User: The target is a protein annotated as a type VII secretion target, from Actinophytocola sp., and this sequence may be just one domain of it.

Target: MDAQQISQAVGYSIAADELTGYVRHTRQLAEELTRLARRRIATVREITEDSFGRIGRETGFTAALNRFAGALEHQVGGIAGNADKLSDGVAKTARNYRRQDQELAEDLLNLLD

Starting 70-residue minibinder: SEEIARAMSEKLAELFEIEKKASADNREFIKGFRRGGEDEPADRMERQLEELRRLGEEVDRLSPRAEAAL

In silico complex, binder last:
Amino acid sequence: MDAQQISQAVGYSIAADELTGYVRHTRQLAEELTRLARRRIATVREITEDSFGRIGRETGFTAALNRFAGALEHQVGGIAGNADKLSDGVAKTARNYRRQDQELAEDLLNLLD
Amino acid sequence: SEEIARAMSEKLAELFEIEKKASADNREFIKGFRRGGEDEPADRMERQLEELRRLGEEVDRLSPRAEAAL
Repeated sequence: MDAQQISQAVGYSIAADELTGYVRHTRQLAEELTRLARRRIATVREITEDSFGRIGRETGFTAALNRFAGALEHQVGGIAGNADKLSDGVAKTARNYRRQDQELAEDLLNLLD
Repeated sequence: SEEIARAMSEKLAELFEIEKKASADNREFIKGFRRGGEDEPADRMERQLEELRRLGEEVDRLSPRAEAAL
């Protein structure tokens, strides 16, 4: 049994656990932001559509506010998708690490023969 | 006109509060993507955060001018 092989297997397991921890943390943050946005951002869009009259148009304020609110809505609306994409990447990486662990374990069993 | 100015101020505060939280969450996602080796999604998210910051700065720049004109 090679000490370097054992060290690699432990390293793969720790890396998989770290990535899973990041996914859990970021999903908690995304859930919090989704709740906040559901209560607030729709009403902000309504007000920008009511406009701030001619002054809002002539100063460019209404157009700037609409662009900012739209970009913010897009960013908030993408949170769940970002969490899903990250989870998919972690799952793929974790499967690769676990497969390398299995190959290492099989190698060790073969040496016992 | 005073009512409009108050509505502008309140909505700006709400949007910037949400912007702060969304930006913090997305920076955590960027770290996760970079640690996972997925640099293209991380680059795209960084561009989105920069665009959001620029748009917020423009609203801040225009807000005093709109209030003064009311």

What is the site like?

Expert: It is a long, mostly helical surface. The binder's two helices lie along the target's hydrophobic Phe52, Phe61, Phe68, Leu72, Ile79 and Leu86, with polar Arg40, Gln75 and Asn82 alongside. All structures and all gains or losses in binding here are computed predictions, unconfirmed by experiment.

User: What does the swap G32K do? Binder Gly32 only grazes target Leu86.

Expert: The design is predicted to bind worse, so the starting sequence stays as the template, the best design so far. Lysine rests against target Tyr22 and Leu86, but a long side chain may crowd this spot.

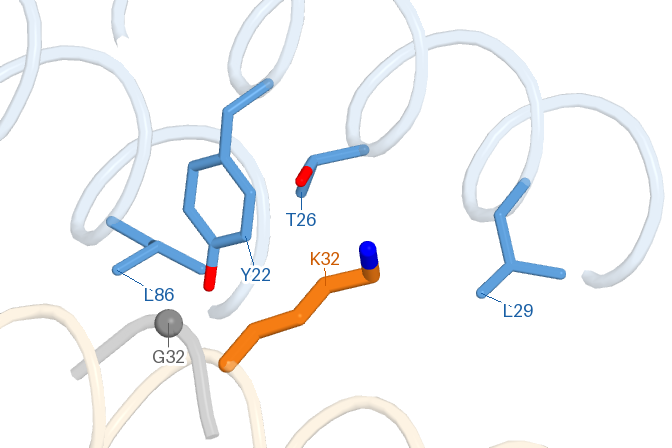
G32K near target Tyr22 and Leu86, with the old residue gray, the new one orange and target residues blue. Dashes in these pictures mark polar contacts in a single prediction; the text counts only contacts that most of the models share.

User: And K21N/N26Q/F29I? Lys21 touches target Leu36, Asn26 meets target Gln75 and hydrogen-bonds to Asn82, and Phe29 contacts target Thr26, Ile79, Asn82 and Ala83.

Expert: This is a better predicted binder and becomes the template. Asn21 only brushes target Arg40. Gln26 keeps the hydrogen bond and reaches target Ile79, while Ile29 holds its predecessor's partners except Thr26. A longer amide beside a smaller hydrophobic residue may fit more comfortably, though no single swap can take the credit.

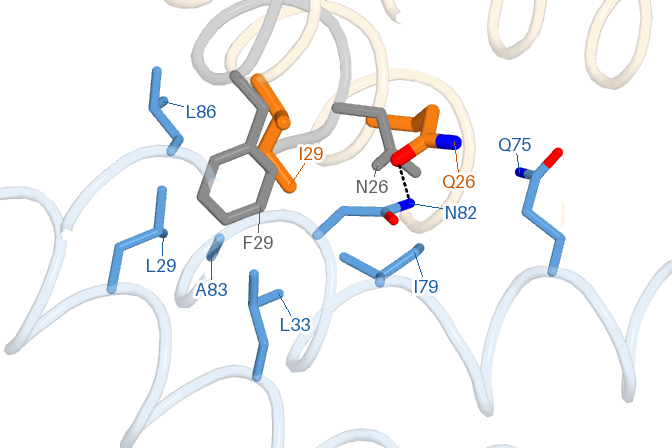
F29I and N26Q near target Gln75, Ile79, Asn82 and Ala83.

User: What about L15F/Q26R/V59L? Leu15 touches target Val44, Ile47, Phe68 and Leu72, Gln26 bonds to target Asn82, and Val59 meets target Phe61, Ala64, Leu65 and Phe68.

Expert: The predicted effect is negative. Phe15 adds target Arg45, Leu65 and Ala69 but loses Leu72, Arg26 bonds to target Gln75 instead of Asn82, and Leu59 keeps the same partners. The extra bulk or the lost Asn82 bond could be responsible.

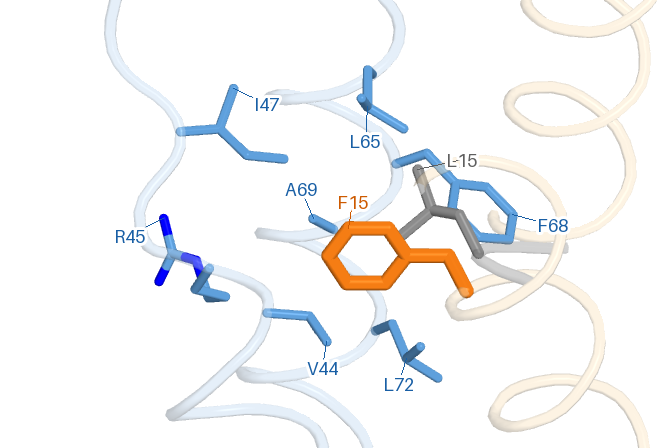
L15F among target Val44, Ile47, Leu65, Phe68 and Leu72.

User: How does L52Y fare? Binder Leu52 sits against target Phe68, Ala71 and Leu72.

Expert: It is predicted to bind far worse. Tyrosine touches target Ala71 and Gln75, giving up Phe68 and Leu72. Its rigid, polar-tipped ring probably cannot settle into the hydrophobic patch that leucine fills.

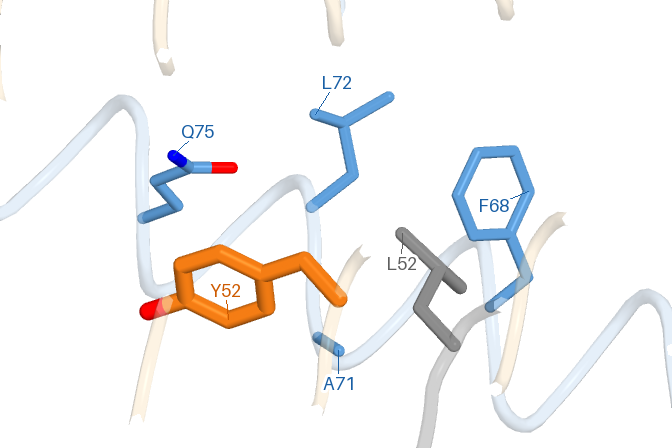
L52Y beside target Phe68, Ala71, Leu72 and Gln75.

User: And S23T/G32L/M45V? Ser23 grazes target Gln75, Gly32 skims target Tyr22 and Leu86, and Met45 lies against target Asn82.

Expert: That makes a poorer predicted binder. The binder shifts, with Leu32 pressing on target Tyr22 and Leu86, Thr23 lacking a steady contact and Val45 hardly reaching target Asn82. Crowding at position 32 or the shorter reach at 45 may contribute.

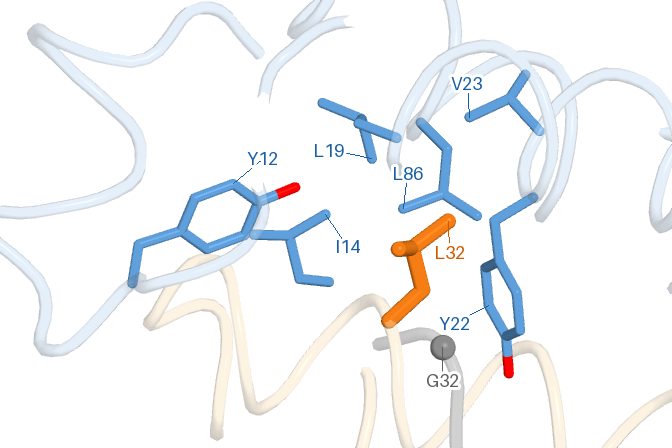
G32L near target Leu19, Tyr22, Val23 and Leu86.

User: What happens with L15A/F33L/M45L? Leu15 spans target Val44, Ile47, Phe68 and Leu72, Phe33 covers target Lys85 and Leu86, and Met45 meets target Asn82.

Expert: Binding is predicted to be worse. Ala15 retains only target Phe68, binder Leu33 only target Leu86, and Leu45 scarcely touches target Asn82. Each swap sheds packing, so the cost may be shared.

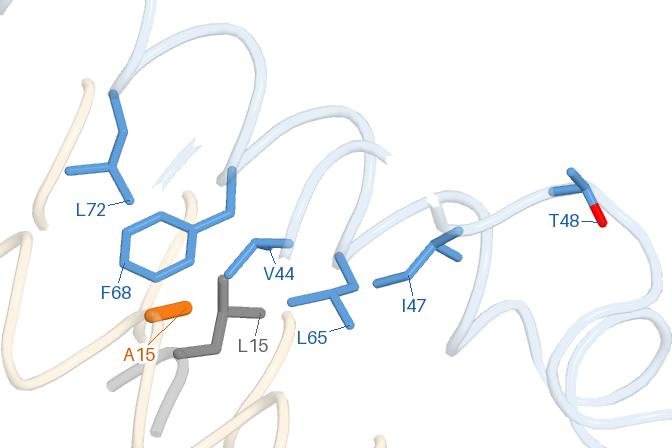
L15A among target Val44, Ile47, Phe68 and Leu72.

User: And E14A/M45Y/L62F? Glu14 touches target Thr43 and Ile47, Met45 target Asn82, and Leu62 target Gly60 and Phe61.

Expert: Together they have a negative predicted effect. Tyr45 adds target Ile79 and a hydrogen bond to Asn82, and Phe62 adds target Thr59. However, Ala14 has no steady contact, and binder Ile18 leaves target Thr43 and Val44. The new rings may disturb how the helices sit.

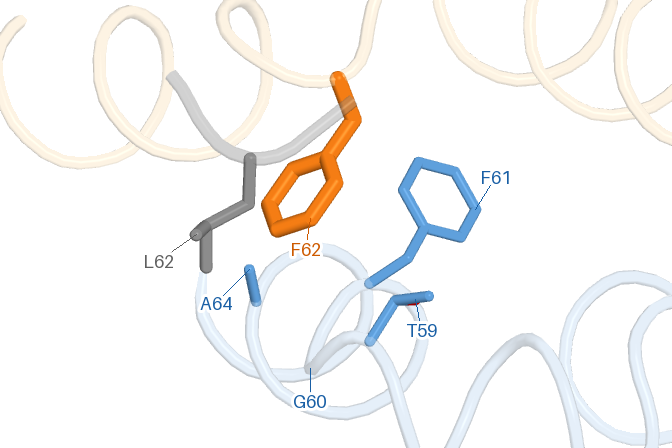
L62F beside target Thr59, Gly60, Phe61 and Ala64.

User: What does I29M do? Ile29 rests on target Ile79, Asn82 and Ala83.

Expert: The design is a poorer predicted binder. Methionine keeps those partners and adds target Leu86, but binder Gln26 loses target Ile79, and binder Arg44 approaches the like-charged target Lys85. Compact, beta-branched isoleucine may seat this region better.

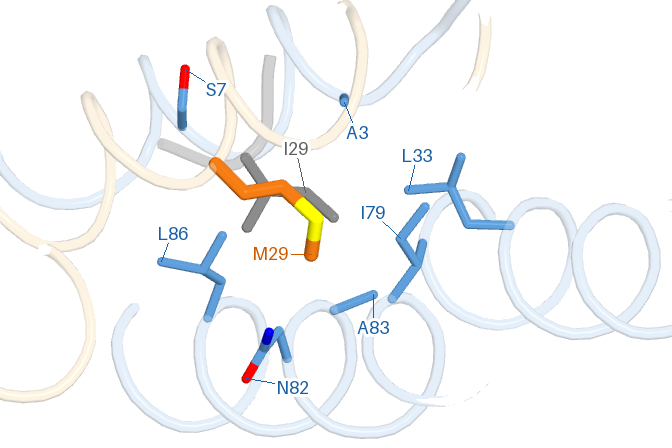
I29M near target Ile79, Asn82, Ala83 and Leu86.

User: How about F16L/Q26R/E67L? Phe16 touches target Phe68, Gln26 meets target Ile79 and bonds to Asn82, and Glu67 has no regular partner.

Expert: This design is predicted to bind worse. Leu16 still meets target Phe68, and Leu67 finds no partner. Arg26 again trades the bond to target Asn82 for one to Gln75, which suggests Asn82 matters, although other swaps accompany it both times.

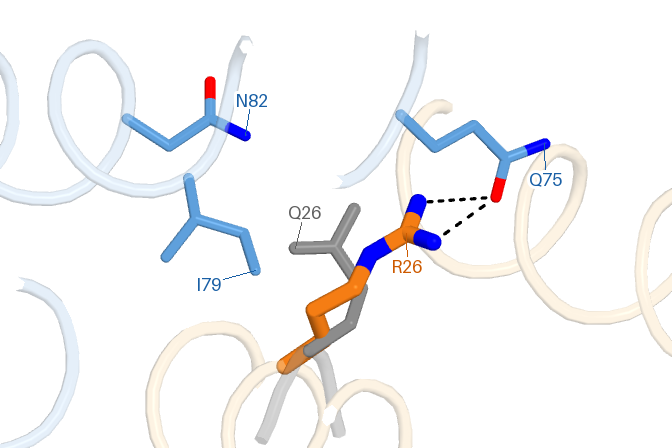
Q26R beside target Gln75, Ile79 and Asn82.

User: And F33G/L62R/L70Y? Phe33 covers target Lys85 and Leu86, Leu62 target Gly60 and Phe61, and Leu70 target Phe52 and Ile55.

Expert: The predicted effect is strongly negative. The binder cannot be placed reliably, so its new contacts are unknown. Removing a ring at one end of the interface and adding charge to hydrophobic packing at the other could loosen both.

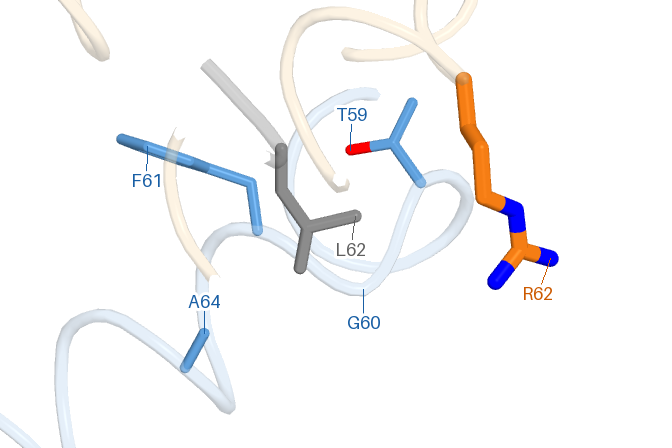
L62R, laid onto the template's pose, near target Thr59, Gly60, Phe61 and Ala64.

User: What about I18K/M45L/L70F? Ile18 contacts target Arg40, Thr43, Val44 and Leu72, Met45 target Asn82, and Leu70 target Phe52 and Ile55.

Expert: A far poorer predicted binder results. Leu45 and Phe70 keep the old partners, but Lys18 loses target Val44 and Leu72 and puts a positive charge beside Arg40. Repulsion and lost hydrophobic packing there are the likeliest causes.

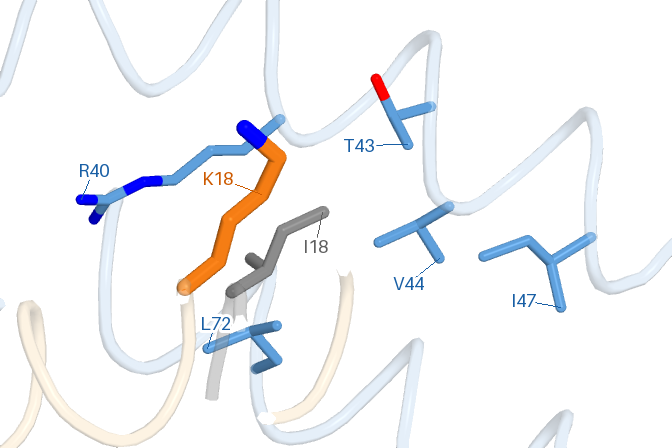
I18K among target Arg40, Thr43, Val44 and Leu72.

User: And Q26G/I29L/L62D? Gln26 and Ile29 share target Ile79 and Asn82, Ile29 also meets target Ala83, and Leu62 lies on target Gly60 and Phe61.

Expert: It is predicted to bind much worse. Gly26 loses the hydrogen bond, binder Leu29 keeps target Ala83 but turns toward target Thr26 and Leu29, and Asp62 makes only glancing contacts. Glycine may also weaken the helix, and a carboxylate probably suits target Phe61 poorly.

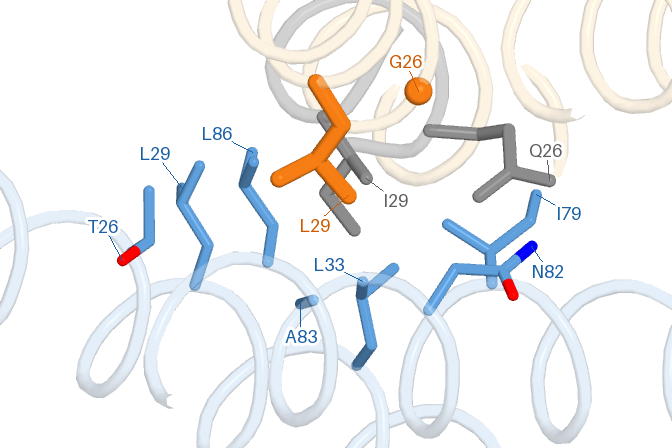
I29L and Q26G near target Thr26, Leu29, Ile79, Asn82 and Ala83.

User: What does L52M do to leucine's contact with target Phe68, Ala71 and Leu72?

Expert: Predicted binding is about the same, and the template keeps leucine. Methionine holds those partners and adds target Gln75. Unlike tyrosine, it seems flexible enough to follow the patch.

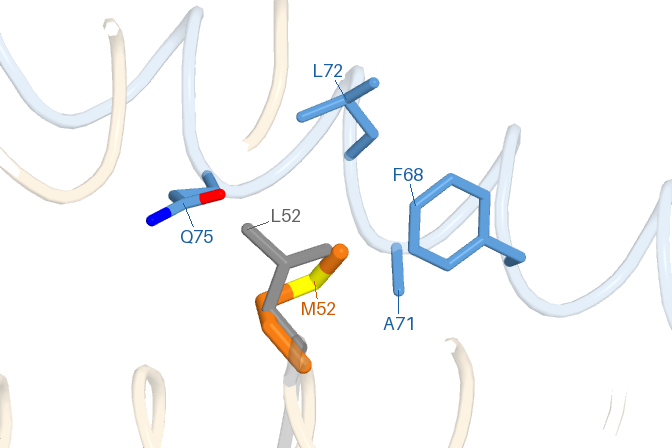
L52M beside target Phe68, Ala71, Leu72 and Gln75.

User: And E14N? Glu14 lies against target Thr43 and Ile47.

Expert: The predicted effect is roughly neutral, so Glu14 stays. Asn14 only brushes target Arg40. Binder Leu15 and Ile18 lose some packing, while binder Met8 gains target Val44 and Ile47 and binder Ile4 gains target Ser51. These changes may cancel out.

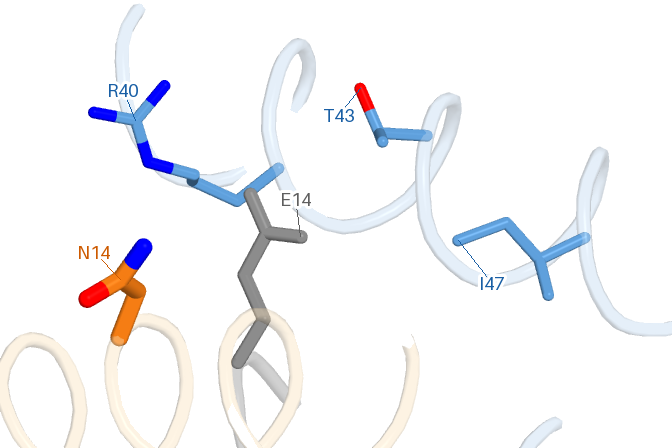
E14N near target Arg40, Thr43 and Ile47.

User: How about D25E? Asp25 touches target Leu33 and forms a salt bridge with target Arg40.

Expert: This design is predicted to bind better and becomes the template. Glu25 gives up that bridge and rests on target Leu29 as the binder shifts, perhaps helped by its extra methylene. Binder Ile4 and Met8 gain the same contacts as with the neutral E14N, so those alone do not explain the result.

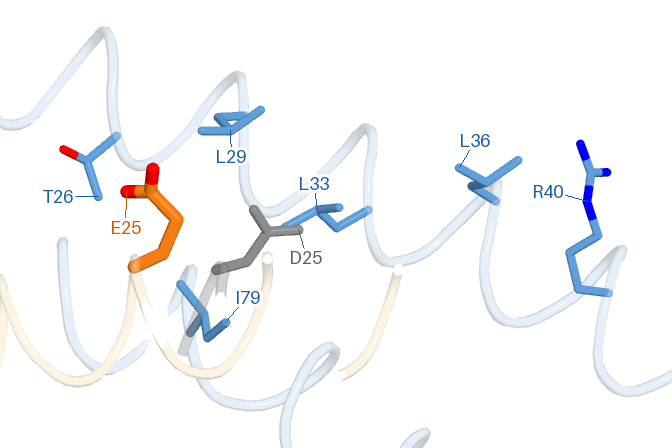
D25E near target Leu29, Leu33, Leu36 and Arg40.

User: And I29L/Q48E/L70A? Ile29 now touches target Asn82 and Ala83, Gln48 skims target His74 and Gln75, and Leu70 sits on target Phe52.

Expert: The predicted effect is negative. Binder Leu29 keeps the same partners and Glu48 makes a backbone hydrogen bond with target Gln75, but Ala70 leaves target Phe52 and only grazes Ile55. That loss, or the altered branching at position 29, may outweigh the new bond.

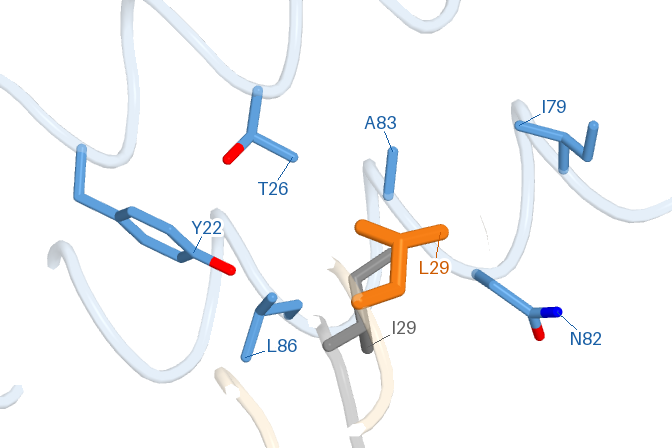
I29L near target Ile79, Asn82, Ala83 and Leu86.

User: What about L12A/E14D/Q26N? Leu12 touches target Phe61, Glu14 now forms a salt bridge with target Arg40, and Gln26 hydrogen-bonds to target Gln75 and Asn82.

Expert: It is a much poorer predicted binder. Each shortened side chain barely reaches its old partners, so the packing, salt bridge and hydrogen bonds go together. Keeping a charge or amide is apparently not enough without the length, though the separate costs are unknown.

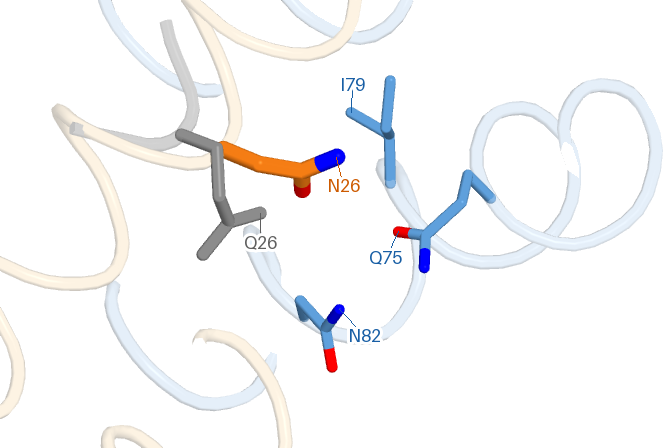
Q26N beside target Gln75, Ile79 and Asn82.

User: Which design is best overall?

Expert: The one carrying K21N/D25E/N26Q/F29I, which is predicted to bind far better than the start and has a confidently modelled interface.

Final design: SEEIARAMSEKLAELFEIEKNASAEQREIIKGFRRGGEDEPADRMERQLEELRRLGEEVDRLSPRAEAAL

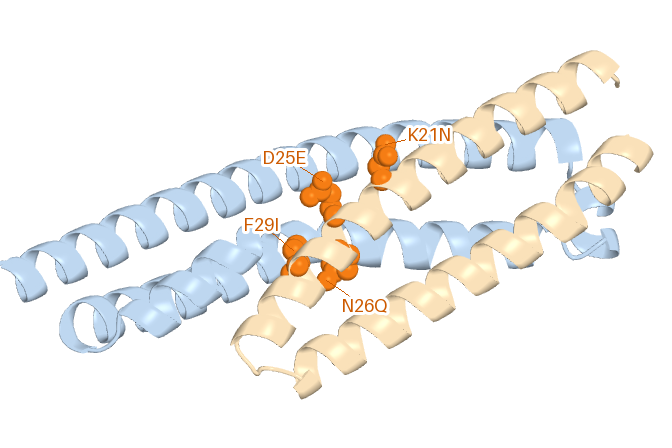
The final complex, with the target pale blue, the binder pale orange and side chains that differ from the start as orange spheres.

User: What does this target want from a binder?

Expert: The predictions favor a long hydrophobic face with carefully sized side chains. Binder Met8, Leu12, Leu62 and Leu70 cover the patch around target Phe52 and Phe61, and binder Leu15 and Ile18 follow the target helix from Leu36 to Val44. Binder Val59 and leucine or methionine at 52 meet target Phe68, while binder Ile29, Phe33 and Met45 cover the stretch from target Asn82 to Leu86.

At the binder's polar positions they favor reach: glutamine at 26 for target Gln75 and Asn82, and glutamate at 25 beside target Leu29.

They argue against lysine at 32, methionine at 29 and especially tyrosine at 52. Less certainly, because those swaps come in groups, they disfavor positive charge beside target Arg40, either charge at binder position 62, and trimming hydrophobic contacts to alanine or glycine. Extra contacts alone often fail to improve predicted binding, so the favored side chain is one that fits without displacing its neighbors.